# Fitting a minibinder to a PadR-like regulator

How do you grip a surface that is both charged and greasy? This site, on a PadR-like family transcriptional regulator from Rhodothermus, mixes arginine and lysine with tyrosine, leucine and proline. A binder has to cover the nonpolar parts while compensating any charges it pulls away from water.

The target sequence: MIDYVLLGLLAPGPRHAYALYRELRRPDGLWLVWRLKLPRLYAILDRLERAGLIRSETVPQPRRPARRVFRLTPDGEARYRQWRIEPVRRGRDVRQLFLAKLYLARRDGPEVARTLLQHQRDLCRQWLNELRTTGPPADDFARAVWRYRVRHVETILTWLDDVEATLA

The starting minibinder, 69 residues long: NEAEDDRIAAALDLHMALRYARHGRYPGEDEDSEFDERYVEAVERAVREAEDPESLTPEQLLERALRQL

All structures and outcomes here came from computation, and none was measured in an experiment. A script chose the mutations, and each mutant was built on and compared with the best design so far, called the reference. Only an improvement replaced it.

## 1. D5E, M16Y and Y20M

Versus the reference, this helix 1 mutant was predicted to bind worse. Glu5 preserved the salt bridge to target Arg22, Tyr16 met the same target residues as methionine had (Leu38, Pro39 and Tyr42), and Met20 only grazed target Asp46. These similar contacts left the decline unexplained.

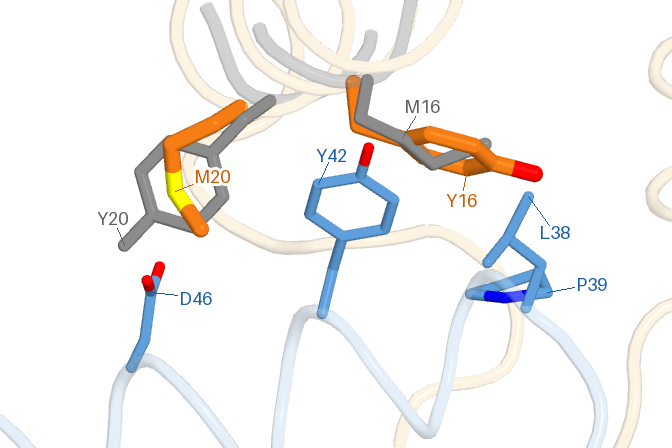
M16Y and Y20M, with old side chains in gray, new ones in orange, and target Leu38, Pro39, Tyr42 and Asp46 in blue. In every panel, a dashed line is a polar contact in that particular model; the text counts only contacts that most of the models share.

## 2. A10S and D13Q

This mutant's predicted binding fell short of the reference's. In helix 1, Ser10 added a hydrogen bond to the backbone of target Ala66. Gln13 kept the aspartate's bond to the backbone of target Arg68 but lost its hydrogen bonding to target Tyr42, which may have outweighed the gain.

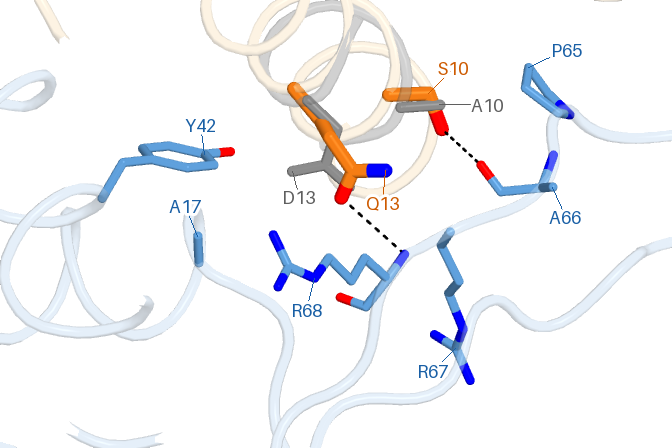
A10S and D13Q with target Tyr42, Pro65, Ala66 and Arg68.

## 3. L18R, G28E and E37D

These mutations tightened the binder's predicted hold, and all were carried forward. In the loop, Gly28 had only brushed target Pro39, whereas Glu28 lay against target Arg40 and Ala43 and formed a salt bridge with Arg47. In helix 2, Asp37 kept the glutamate's pairing with target Arg25, adding a salt bridge to target Lys37 and a hydrogen bond to Tyr21. Binder position 18 stayed off the interface. Better-placed acids probably helped, though no mutation was tested alone.

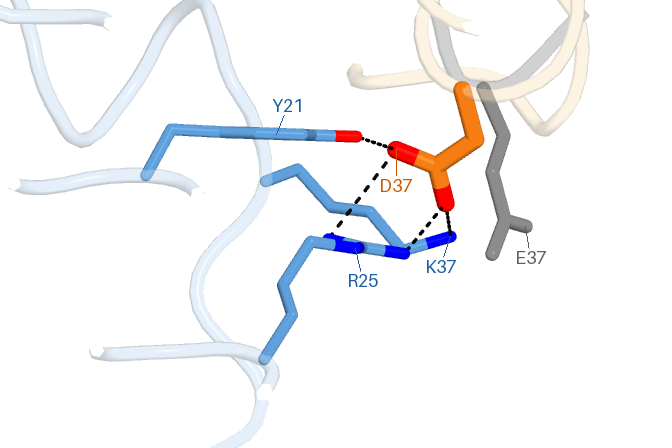
E37D with target Tyr21, Arg25 and Lys37.

## 4. E28D

Compared with the new reference, E28D was predicted to bind worse. The loop residue lost its contacts with target Arg40, Ala43 and Arg47. Aspartate carries the same charge as glutamate on a chain one carbon shorter, so reach was the likely problem.

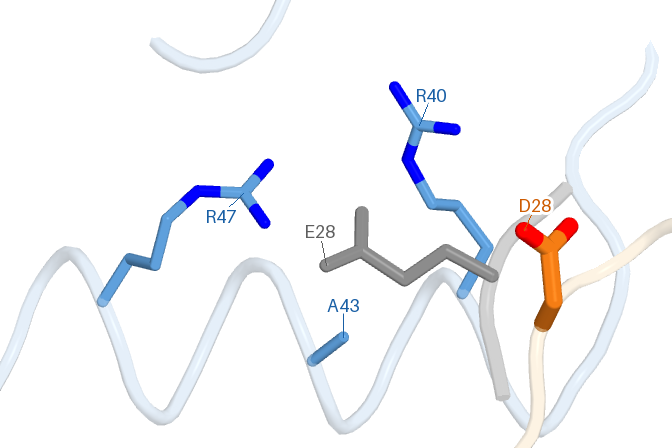
E28D with target Arg40, Ala43 and Arg47.

## 5. M16I

In modelled binding, the M16I mutant underperformed the reference. Both side chains rested on target Leu38, Pro39 and Tyr42, but binder Ala9 and Asp13 no longer packed against target Arg67 and Arg68, respectively. Isoleucine branches close to the backbone and may have fitted this helical position less comfortably than flexible methionine.

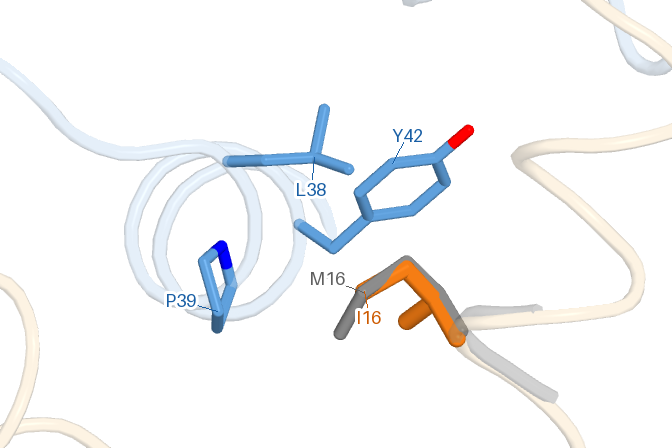
M16I with target Leu38, Pro39 and Tyr42.

## 6. D5A and E34M

The computed effect of this pair was a looser hold. Ala5 still touched target Tyr18 but could not keep the salt bridge to Arg22. Position 34, in helix 2, made no lasting contact before or after, so the lost bridge was the likelier cause, although both mutations removed negative charge.

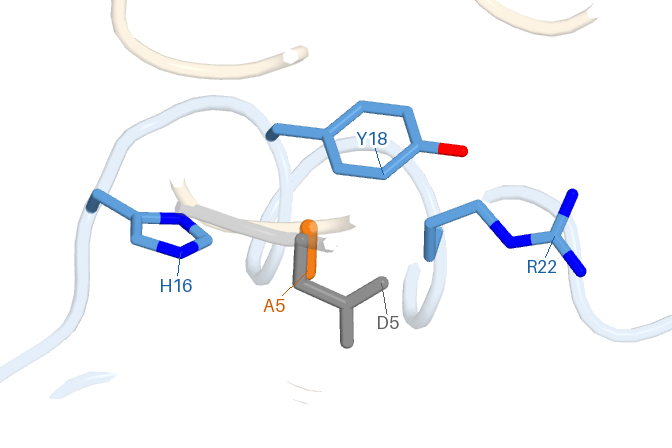
D5A with target His16, Tyr18 and Arg22.

## 7. D5E and L12K

Against the reference, this mutant was predicted to bind far worse. It could not be placed reliably on the target, so its contacts were unknown. Leu12, in helix 1, had nestled against target Tyr18 and Leu38. Since mutant 1 still docked with D5E, the stronger suspect was lysine, which brought a charge to a nonpolar contact.

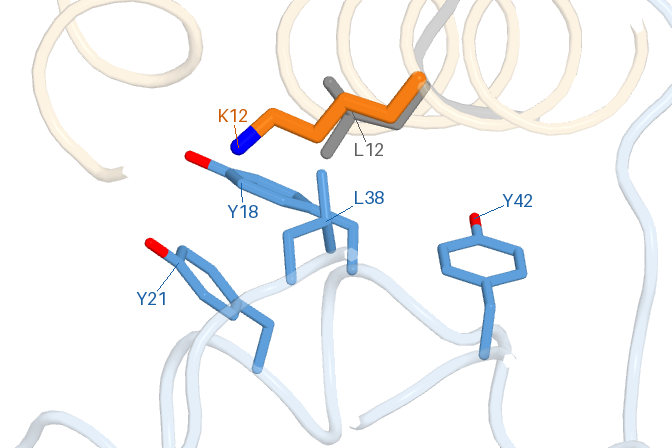
L12K with target Tyr18, Tyr21, Leu38 and Tyr42.

## 8. E44F

The E44F mutant trailed the reference in predicted binding. Glu44, in helix 2, had leaned on target Tyr18 and hydrogen-bonded to it. Phenylalanine cannot make that bond and hardly met the ring, and new packing by binder Asp36 and Val40 apparently did not compensate.

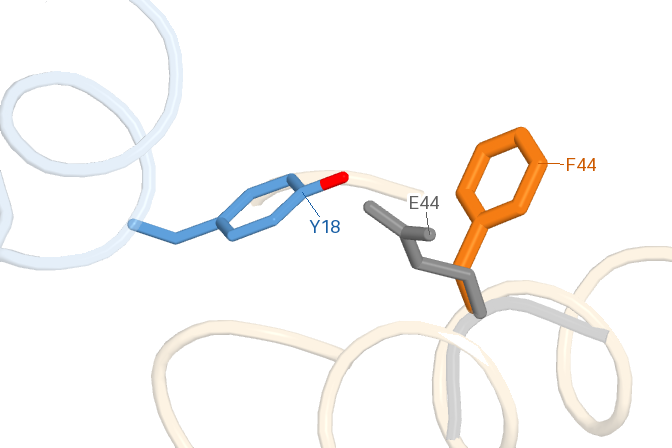
E44F with target Tyr18.

## 9. A9R, E28N and D32G

Together, these mutations loosened the modelled grip. Replacing a small residue beside target His16, Arg9 reached target Tyr18 and the Ala66 backbone but put its positive charge near target Arg67. Nearby binder residues Asp6 and Asp13 lost hydrogen bonds. Asn28 gave up the glutamate's contacts, while position 32 stayed uninvolved. Repulsion, crowding and the lost loop salt bridge could each have contributed.

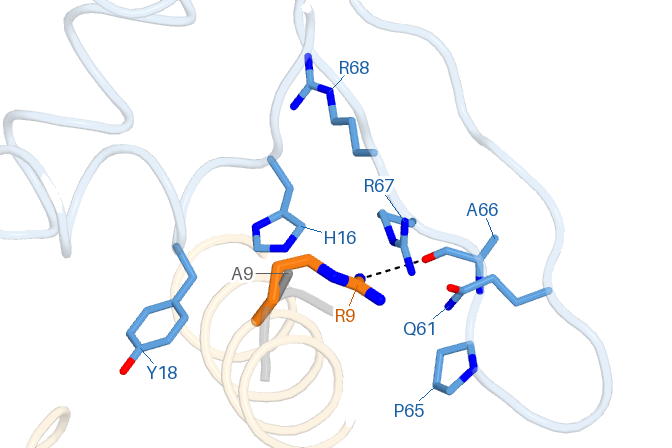
A9R with target His16, Tyr18, Ala66 and Arg67.

## 10. D32E

D32E was predicted to bind about as well as the reference and was not kept. Neither acid made a stable target contact from this spot in helix 2, so the extra length presumably had little to offer.

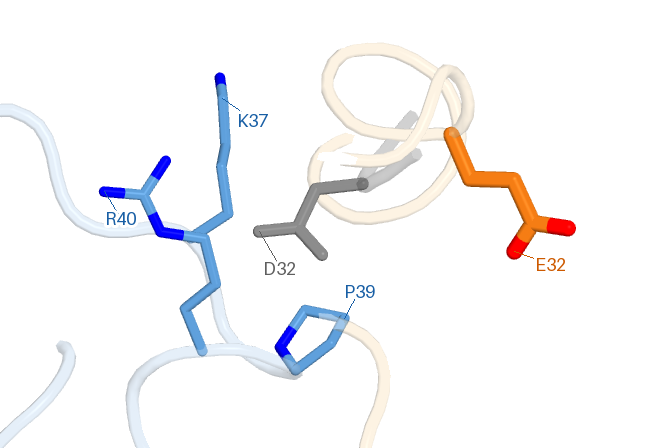
D32E with target Lys37, Pro39 and Arg40.

## 11. S33A

The S33A mutant outperformed the reference in predicted binding and replaced it. Ser33 had only skimmed target Lys37, whereas Ala33 settled against it. A methyl group may have suited the lysine's hydrocarbon stem, and alanine's preference for helices may have steadied helix 2.

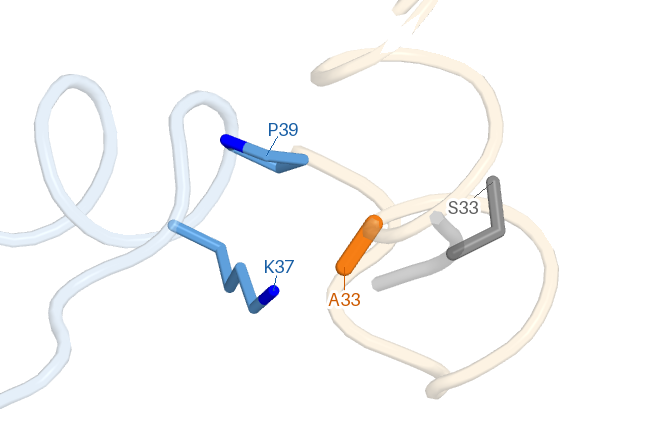
S33A with target Lys37 and Pro39.

## 12. A3G and A33M

With these mutations, the predicted hold became far looser. Met33 kept contact with target Lys37 and extended to Pro39, while binder Glu28 stopped packing against target Arg40. Position 3 remained at the fringe of target Arg64. Methionine may have crowded the loop, or glycine may have frayed helix 1.

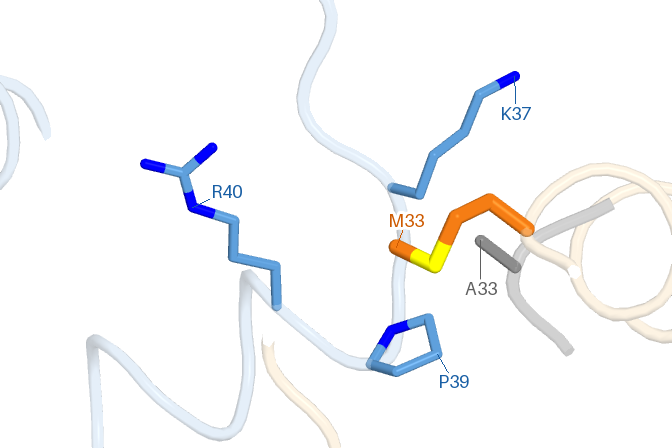
A33M with target Lys37, Pro39 and Arg40.

## 13. D36S and V40A

Versus the reference, this pair was predicted to bind better, and both mutations were kept. The smaller side chains retained their partners: target Leu38 and Pro39 for Ser36, and target Tyr21 for Ala40. Meanwhile, binder Glu34 gained a salt bridge to target Lys37, and binder Asp37 a hydrogen bond to the backbone of target Leu38. Trimming this face may have let helix 2 sit closer.

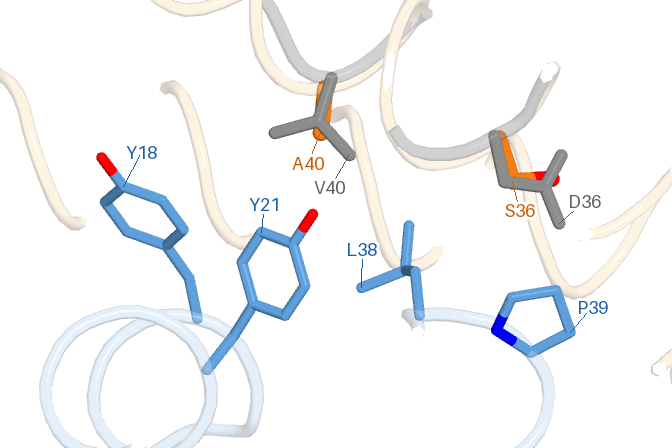
D36S and V40A with target Tyr18, Tyr21, Leu38 and Pro39.

## 14. P27K, E28R and D37E

This mutant's computed binding fell far below the new reference's. Glu37 reproduced the aspartate's contacts, which pointed suspicion at the loop. There, Pro27 had grazed target Pro39, and Glu28 had by now paired with target Arg40. Neither Lys27 nor Arg28 held on, and binder Tyr26 slipped off target Pro39 and Tyr42. The basic surface plausibly repelled the added positive charges.

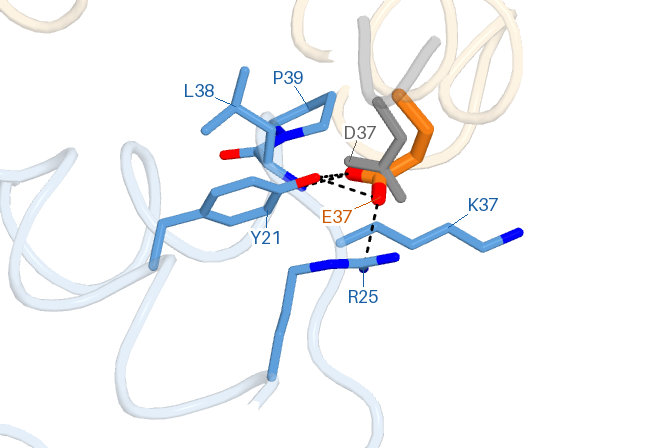
D37E with target Tyr21, Arg25, Lys37 and Leu38.

## 15. A40P, R48N and E59Q

The expected result of these mutations was a far weaker grip. Pro40 lost contact with target Tyr21, the binder shifted, and its loop shed contacts with target Pro39 and Arg40. Binder Arg48 had scarcely reached target Tyr18, and neither Asn48 nor position 59, in helix 3, engaged the target. Proline interrupts helical hydrogen bonding, making a distorted helix 2 the likeliest explanation.

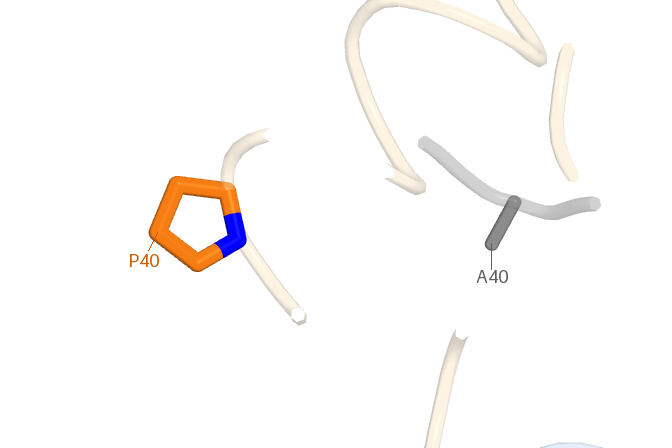
A40P, with the old binder overlaid on the new pose and no target residue near enough to draw.

## 16. D5Y, I8L and S36R

Relative to the reference, this mutant was predicted to bind far worse. No trustworthy bound arrangement emerged, so any explanation was tentative. D5Y removed the acid facing target Arg22, I8L reshaped a side chain that had met target Tyr18, and S36R put a long cation where serine had fitted against target Leu38 and Pro39.

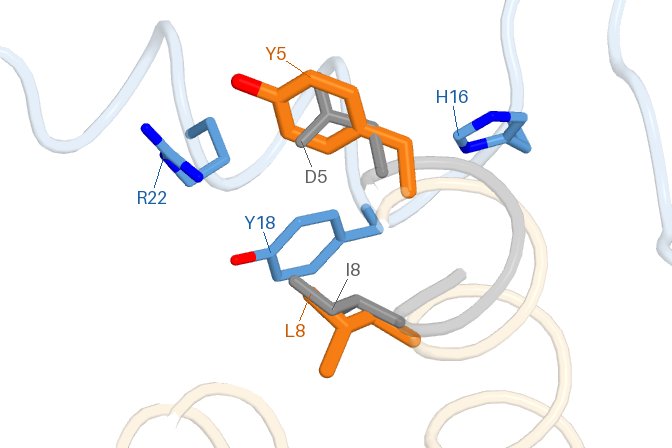
D5Y and I8L with target His16, Tyr18 and Arg22.

## 17. D5T, D6T and E28A

In predicted binding, this mutant lagged far behind the reference. Thr5 and Thr6 offered hydrogen bonds in place of salt bridges to target Arg22 and Arg67, and position 6 lost its bond to target His16. Ala28 let go of target Pro39 and Arg40. Neutral side chains seemed poor substitutes for this set of acids.

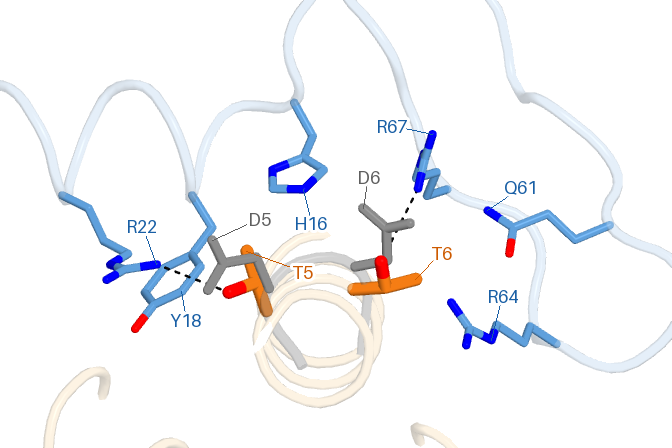
D5T and D6T with target His16, Tyr18, Arg22 and Arg67.

## What this target wants from a binder

The best design was mutant 13, which carried L18R, G28E, S33A, D36S, E37D and V40A. It was predicted to bind far better than the start, and its interface was modelled with confidence.

Its sequence: NEAEDDRIAAALDLHMARRYARHGRYPEEDEDAEFSDRYAEAVERAVREAEDPESLTPEQLLERALRQL

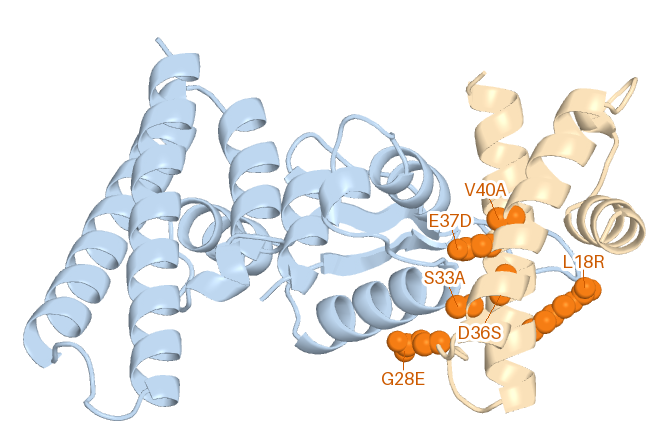
The final complex, with the target in pale blue, the binder in pale orange and side chains that differ from the start as orange spheres.

The predictions favored a nonpolar center on the binder: Ile8 and Leu12 against target Tyr18, flexible Met16 over target Leu38, Pro39 and Tyr42, and aromatic Tyr26 on target Pro39, Tyr42 and Ala43.

Around it, they favored acids within reach of the target's positive charges. Binder Asp5 paired with target Arg22, Asp6 with target Arg67, Glu28 with target Arg40, Glu34 with target Lys37, and Asp37 and Glu41 with target Arg25. Binder Asp13 and Glu44 supplied hydrogen bonds to target Tyr42 and Tyr18, respectively. Where helix 2 met the target, small side chains fared best: Ala33, Ser36 and Ala40.

Single mutations directly supported Met16, Glu28, Ala33 and Glu44, while the other preferences rested on combined mutations or contacts alone. With that caveat, the predictions argued against shortening Glu28, neutralizing interface acids, adding positive charge to the binding face, and putting bulk or proline in the close-fitting positions of helix 2.